Engineer: The target is a putative hydrolase from Pseudomonadota.

Target sequence: MENSRIPGEHFFTTSDNTALFYRHWPTLQPGAKKVIVLFHRGHEHSGRLQHIVDELAMPDTAFYAWDARGHGQTSGPRGYSPSLARSVQDVDEFVRFAASDSQVGWKRWL

Starting minibinder: DKRLLVVFVEDKKNGYELDAIDQDGNTIYIKTDKKKGEATLIDSNGKQSTIPTKMAIQAYRDFANQ

Predicted structure:
Amino acid sequence: MENSRIPGEHFFTTSDNTALFYRHWPTLQPGAKKVIVLFHRGHEHSGRLQHIVDELAMPDTAFYAWDARGHGQTSGPRGYSPSLARSVQDVDEFVRFAASDSQVGWKRWL
Amino acid sequence: DKRLLVVFVEDKKNGYELDAIDQDGNTIYIKTDKKKGEATLIDSNGKQSTIPTKMAIQAYRDFANQ
Repeated sequence: MENSRIPGEHFFTTSDNTALFYRHWPTLQPGAKKVIVLFHRGHEHSGRLQHIVDELAMPDTAFYAWDARGHGQTSGPRGYSPSLARSVQDVDEFVRFAASDSQVGWKRWL
Repeated sequence: DKRLLVVFVEDKKNGYELDAIDQDGNTIYIKTDKKKGEATLIDSNGKQSTIPTKMAIQAYRDFANQ
């Protein structure tokens, strides 16, 4: 089975009104509701993750991957995050967004 | 029910790392080695093994499909 996917390129807006760039690889199987949200580490961006999405070869799974503040196509000073708390909140907000966008339930860790 | 995984990922020259957490707090960690064709796998119980990369990826898929 060929697992080539072309991601959509989008932005989502955080609660502090910052636009974060993300890539979205839709499922190849209509109706599938499984989601993986990928978070790159420092010095990276979501564009580097294509080969990993392809190697995982999961056609029933949508993938979401952002460019964190100051990385890749997300604007702002390179490498800058206002605080650790903001960074944690960004993760929570993006996971919730991805779940809502894919119509998949998500439990809150609180 | 469908599942969502949160995965922290690092792409390196000789492979990549995936640190995945499901909605129940279960984890799987994979660190691949392109040159050796092997991966380190750590399951939810903390058991570490070194196995062929294809097997580690299949374990990851099995984890995601629980």

All structures and binding changes here are computed predictions, not laboratory measurements.

The first candidate has K2I, L5N and V9A. Binder Lys2 rests against target Lys33 and Val104, while strand residues Leu5 and Val9 touch target Ile36 and Leu49, respectively. What would you expect?

Analyst: Roughly unchanged predicted binding, so the starting design remains the template. Ile2 only grazes the target, and Asn5 and Ala9 lose that packing. Both keep their backbone hydrogen bonds to the target's strand, which may matter more than their side chains.

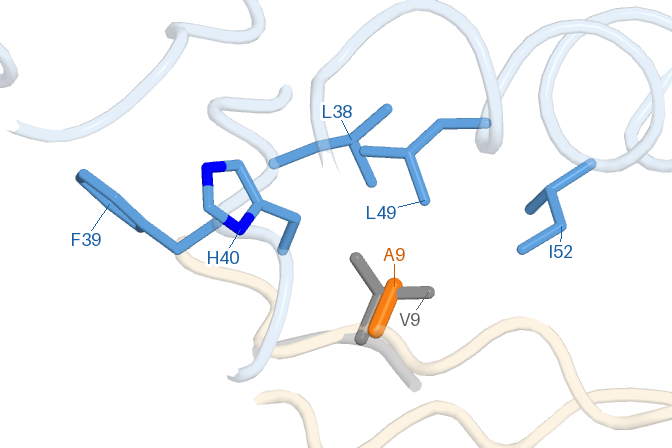
V9A near target Phe39 and Leu49, with the old side chain gray, the new one orange and target residues blue. Here and below, any dashes link polar atoms that lie close in one sampled model; the description keeps to bonds found in a majority of the models.

Engineer: Binder Glu10 lies against target Arg41, close to the like charge of target Glu44. After E10T, how well does it bind?

Analyst: About as well as before, by prediction, so the template stays. Thr10 keeps the packing and hydrogen-bonds to Arg41. Removing the nearby like charge brings no evident benefit.

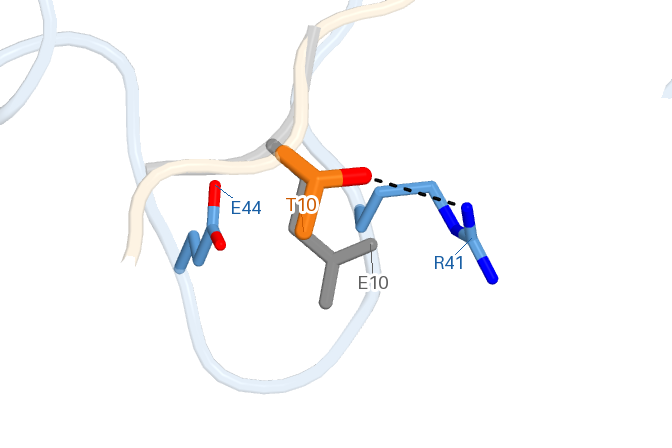
E10T with target Arg41 and Glu44.

Engineer: Would ordering V6F with D24W give me a better binder? Binder Val6 touches target Phe39 and Val95; loop residue Asp24 has no lasting contact.

Analyst: No, a worse one is predicted, and we keep the template. Phe6 retains Val95 and reaches target Trp109 but loses Phe39, while Trp24 makes no steady contact. The ring may fit poorly where valine sat, though either mutation could be responsible.

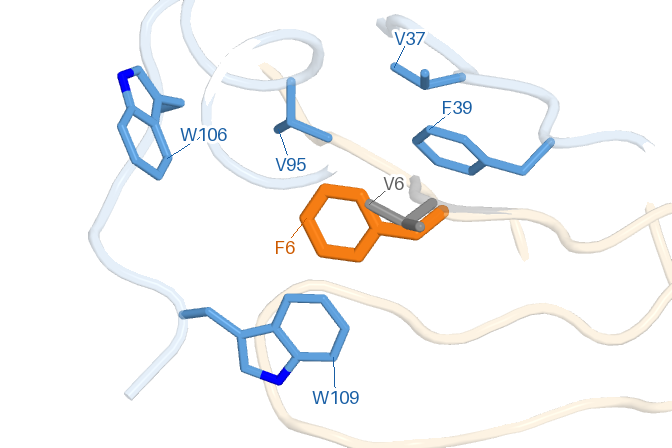
V6F with target Phe39, Val95 and Trp109.

Engineer: Do D1S and A64I improve affinity? Binder Asp1 has no steady contact, and Ala64, in the helix, just brushes target Lys34 and Met58.

Analyst: Yes, predicted affinity is better, and this becomes the template. Ile64 settles against target Lys34 and Ile36, while Ser1 stays out of contact. A larger hydrophobic side chain plausibly fills spare room, but the pair doesn't isolate that effect.

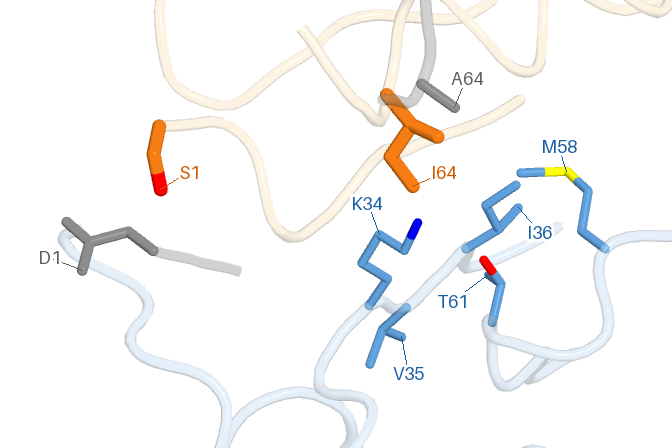
The D1S and A64I candidate near target Lys34, Ile36 and Met58.

Engineer: Binder Gln23 touches target Trp106 and hydrogen-bonds to the Gly105 backbone. In the helix, Ile57 meets target Glu55 and Leu56. Which way does affinity move with Q23F and I57T?

Analyst: Sharply downward in the prediction, so both are dropped. Phe23 touches target Val95 and Trp106 but cannot make that side-chain hydrogen bond, and Thr57 keeps only Leu56. Either the lost bond or the reduced helix packing could contribute.

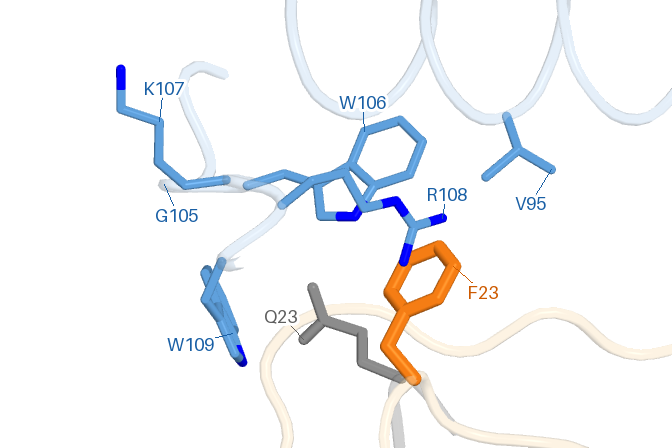
Q23F with target Val95, Gly105 and Trp106.

Engineer: Binder Arg61, also in the helix, hydrogen-bonds to the backbone of target Leu56 and lies against Met58. Is R61L a help, a hindrance or neither?

Analyst: A major hindrance to predicted binding, so arginine stays. Leu61 still touches Met58, but the hydrogen bond disappears. That suggests arginine's long reach and polar tip anchor the helix in a way hydrophobic contact alone cannot.

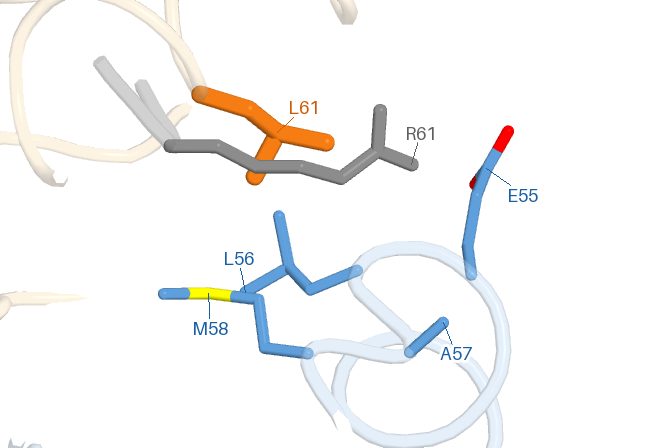
R61L with target Leu56 and Met58.

Engineer: Binder Asn65 hydrogen-bonds to target Lys34. What would you expect from N65D?

Analyst: Roughly unchanged predicted binding, with no change of template. Asp65 forms a salt bridge with Lys34. Near the binder's end, water may compete enough that a charge pair offers little over a neutral hydrogen bond.

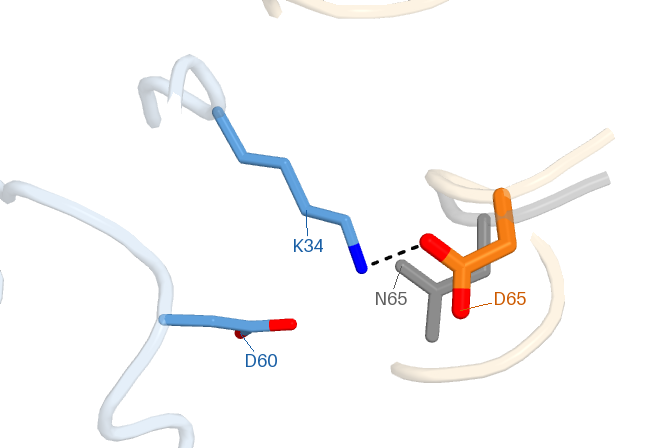
N65D with target Lys34 and Asp60.

Engineer: Binder Leu5 touches target Ile36, Glu10 now has a salt bridge with target Arg41, and Ile64 meets target Lys34 and Ile36. How well does it bind after L5V, E10K and I64L?

Analyst: Predicted binding is about as before, and the template holds. Val5 loses Ile36 but keeps its backbone bonds, Lys10 touches Arg41 without the bridge, and Leu64 shifts to target Met58. These positions appear tolerant, although opposing effects could cancel.

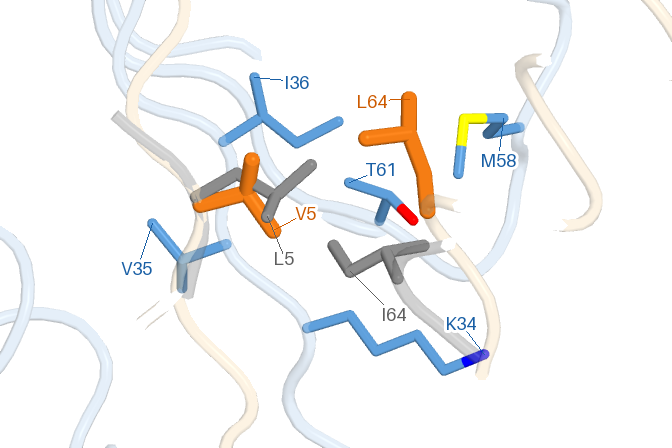
L5V and I64L with target Lys34, Ile36 and Met58.

Engineer: Would Y16I, I21Y and R61E make a better binder? On the binder's second strand, Tyr16 touches target Ile52 and hydrogen-bonds to Glu55, and Ile21 touches target Trp109. Arg61 bonds to the target's Leu56 backbone.

Analyst: No, a much worse one is predicted, so none is kept. Ile16 and Glu61 only skim the target, and Tyr21 has no lasting contact. Glutamate cannot donate arginine's hydrogen bond, which fits the R61L result, but the other losses may matter too.

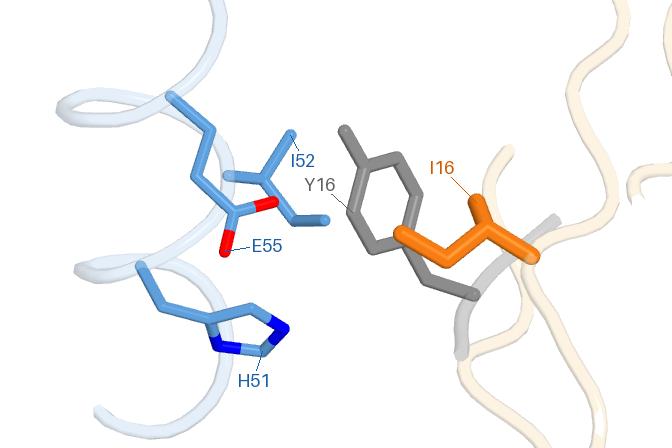
Y16I with target His51, Ile52 and Glu55.

Engineer: In the template, binder Tyr60 only grazes target Leu56 from the helix. Does Y60F give better affinity?

Analyst: Yes, predicted affinity improves, making this the template. Phe60 nestles against target Ile36, Leu56 and Met58. The only chemical difference is the missing hydroxyl, so this hydrophobic patch probably prefers a ring with no polar group to bury.

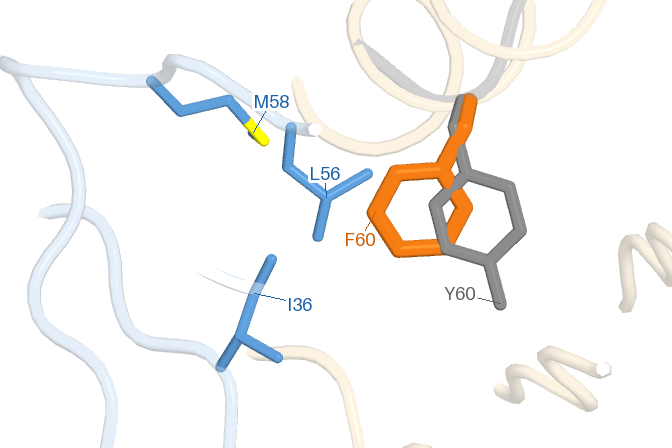
Y60F with target Ile36, Leu56 and Met58.

Engineer: Binder Ile64 rests on target Lys34 and Ile36. Which direction does affinity move with I64A?

Analyst: Predicted affinity stays about level, and the template keeps isoleucine. Ala64 merely brushes target Met58, so Ile64's packing seems dispensable here. Perhaps Phe60 compensates, or perhaps Ile64 never explained the earlier gain.

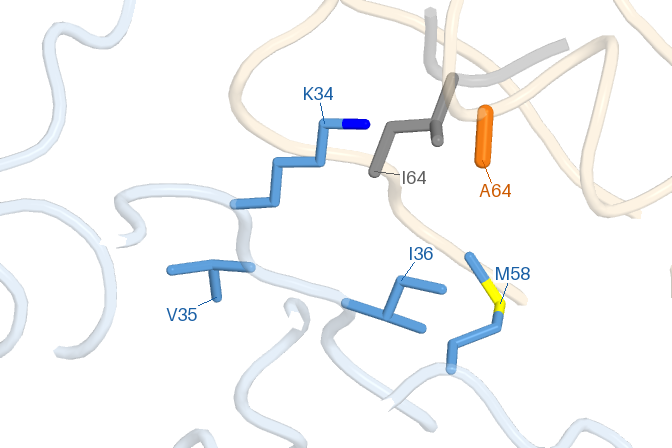
I64A with target Lys34, Ile36 and Met58.

Engineer: What is your verdict on D11L, K31S and N65D? Binder Asp11, on the first strand, has a salt bridge with target Arg48 and hydrogen bonds to Glu44, Arg48 and His51. Lys31 has no steady contact, and Asn65 bonds to target Lys34.

Analyst: A help, by prediction, and all three enter the template. Leu11 trades the polar bonds for packing against target Glu44, Arg48 and Leu49. Ser31 stays out of contact, and Asp65 bridges to Lys34. N65D alone made little difference earlier, so leucine is a plausible contributor, but it isn't isolated.

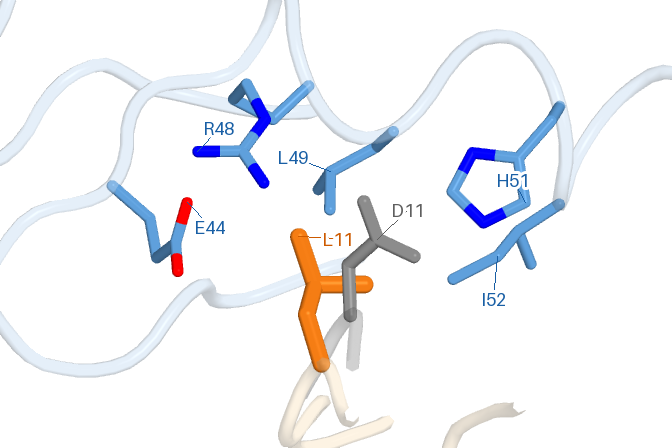
D11L with target Glu44, Arg48, Leu49 and His51.

Engineer: What would you expect from L11N, N26K and M55E? Binder Leu11 has the packing you just described, while Asn26 and Met55 lack steady target contacts.

Analyst: Roughly unchanged predicted binding, so the template stands. Asn11 hydrogen-bonds to target Glu44, His51 and the Arg48 backbone; Lys26 and Glu55 in the binder stay out of contact. Position 11 apparently accepts polar bonding too. Leucine and asparagine are both uncharged, which might suit a place beside Glu44.

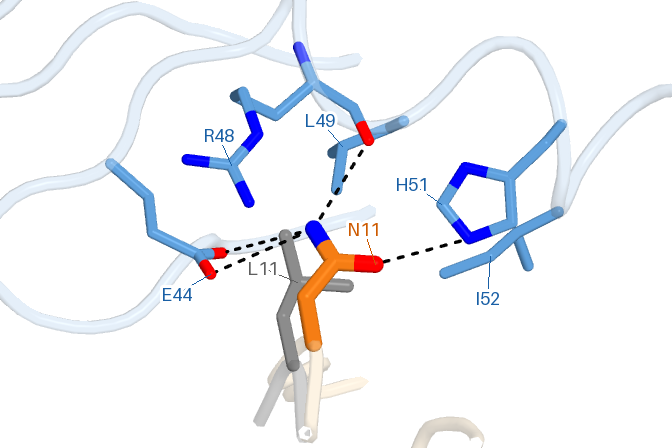
L11N with target Glu44, Arg48 and His51.

Engineer: Binder Ile21 now rests against target Arg108. After I21L, how well does it bind?

Analyst: About as well in the prediction, and isoleucine stays. Leu21 makes only glancing contact with target Trp106, Arg108 and Leu110, suggesting that close packing on this loop contributes little from here.

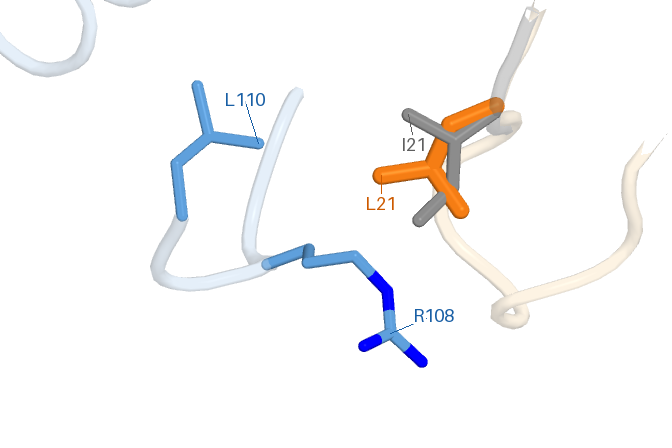
I21L with target Arg108 and Leu110.

Engineer: Would ordering L11F, F60Y and R61Q give me a better binder? Binder Leu11 touches target Glu44, Arg48 and Leu49, and Phe60 touches Leu56. Arg61 bonds to the target backbone at Glu55 and Leu56.

Analyst: No, the prediction is far worse, and the template is retained. Phe11 adds target Ile52 and Tyr60 still meets Leu56, but Gln61 touches Met58 without the backbone bonds. Losing Arg61 and restoring the hydroxyl at 60 are both suspects from earlier candidates, so Phe11 cannot be judged separately.

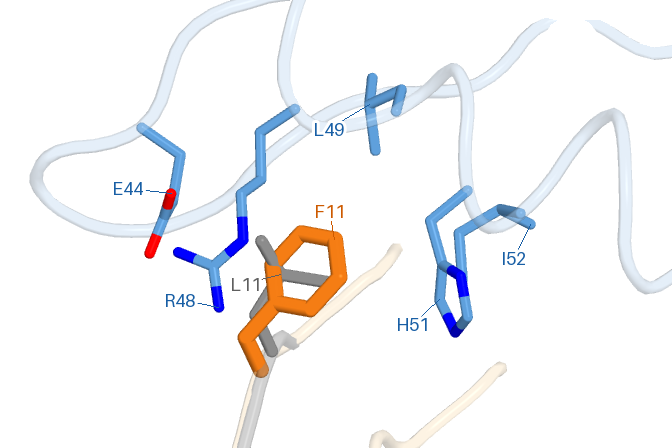
L11F with target Glu44, Arg48, Leu49 and Ile52.

Engineer: Binder Val7 touches target Ile36 and Leu38 and pairs its backbone with Val37 and Phe39. Does V7F give better affinity?

Analyst: No, predicted affinity is poorer, so valine stays. Phe7 keeps the same partners, but binder Leu5, Glu10 and Tyr16 lose packing against target Ile36, Arg41 and Glu55, respectively. The bulky ring may push the surrounding interface out of its best fit.

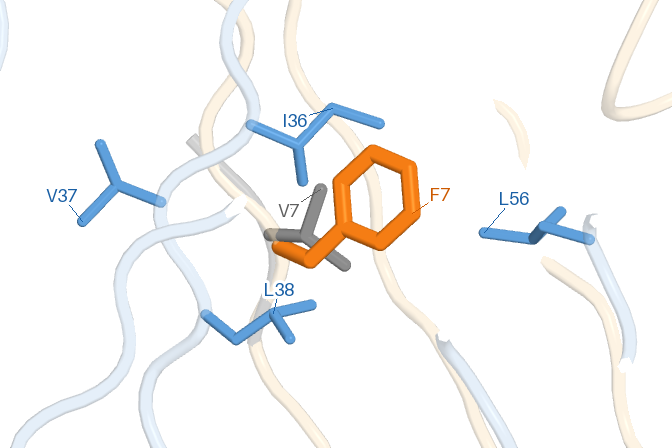
V7F with target Ile36, Val37 and Leu38.

Engineer: Which way does affinity move with L4F, F8W and F60Y? Binder Leu4 sits among target Val35, Val37, Ala99 and Trp106. Phe8 touches target Phe39, and Phe60 touches Leu56.

Analyst: Steeply downward in the prediction, so none is carried forward. The binder takes a different pose, with Phe4 on target Val91 and Leu110, Trp8 on Ser87, Val88 and Val91, and Tyr60 on Ile36. The larger strand residues may not fit the original arrangement, though the restored hydroxyl could share the blame.

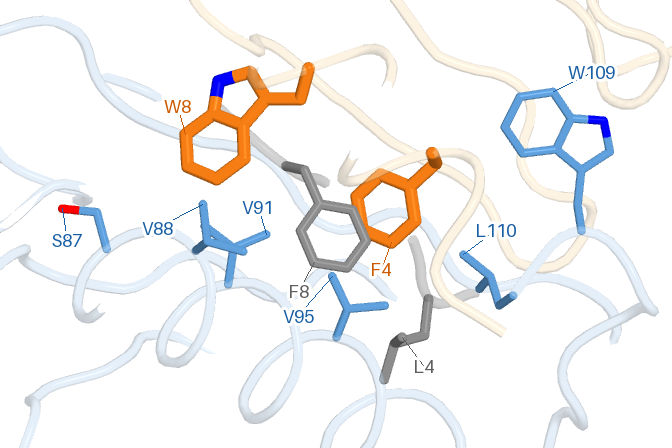
L4F and F8W, with the old binder laid onto the new pose, near target Ser87, Val88, Val91 and Leu110.

Engineer: Binder Glu10 lies against target Arg41 and forms a salt bridge with it. Is E10K alone a help, a hindrance or neither?

Analyst: Neither, according to the prediction, and the template is unchanged. Lys10 keeps the packing without the bridge. As with threonine earlier, contact with Arg41 survives, and charge here seems to matter little.

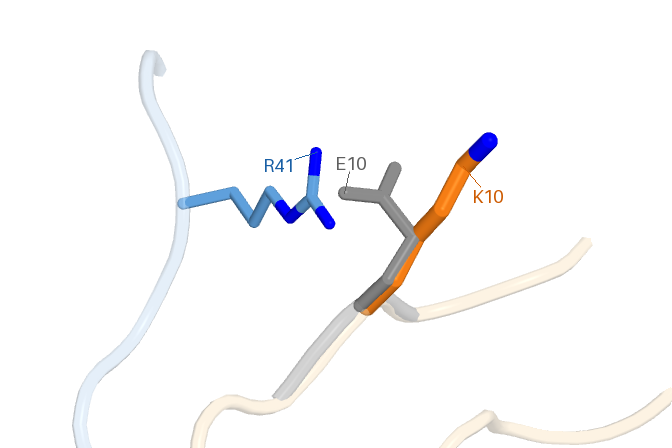
E10K with target Arg41.

Engineer: Which design comes out best overall?

Analyst: The template carrying D1S, D11L, K31S, Y60F, A64I and N65D. It is predicted to bind far better than the starting design, with a confidently modelled interface.

Final sequence: SKRLLVVFVELKKNGYELDAIDQDGNTIYISTDKKKGEATLIDSNGKQSTIPTKMAIQAFRDFIDQ

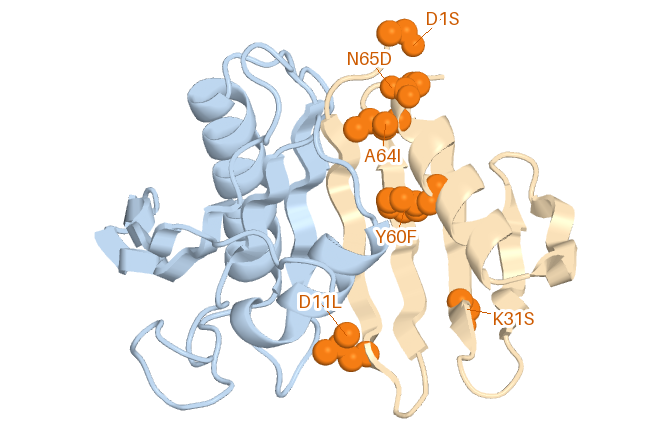
The final complex, with the target pale blue, the binder pale orange and side chains that differ from the start as orange spheres.

Engineer: So what does this target want from a binder?

Analyst: The predictions favor a strand whose backbone, at binder positions 3, 5, 7 and 9, pairs with target Val35 through Arg41. Its hydrophobic side chains should be modest in size at Leu4, Val6 and Val7, with Phe8 against target Phe39. Candidates that enlarge these residues fare worse, though only V7F is isolated.

On the helix, they favor Phe60 over tyrosine beside target Leu56, and Arg61 donating hydrogen bonds to the target backbone at Glu55 and Leu56. Every candidate replacing that arginine has much weaker predicted binding. Binder Tyr16, Gln23 and Ile57 are prudent to keep, although the evidence comes from combined mutations, as it does for uncharged leucine or asparagine at 11.

Binder positions 10, 64 and 65 look more forgiving, and salt bridges at 10 and 65 add little. Above all, the predictions favor avoiding extra bulk in the paired strand, a hydroxyl at 60 and the loss of Arg61.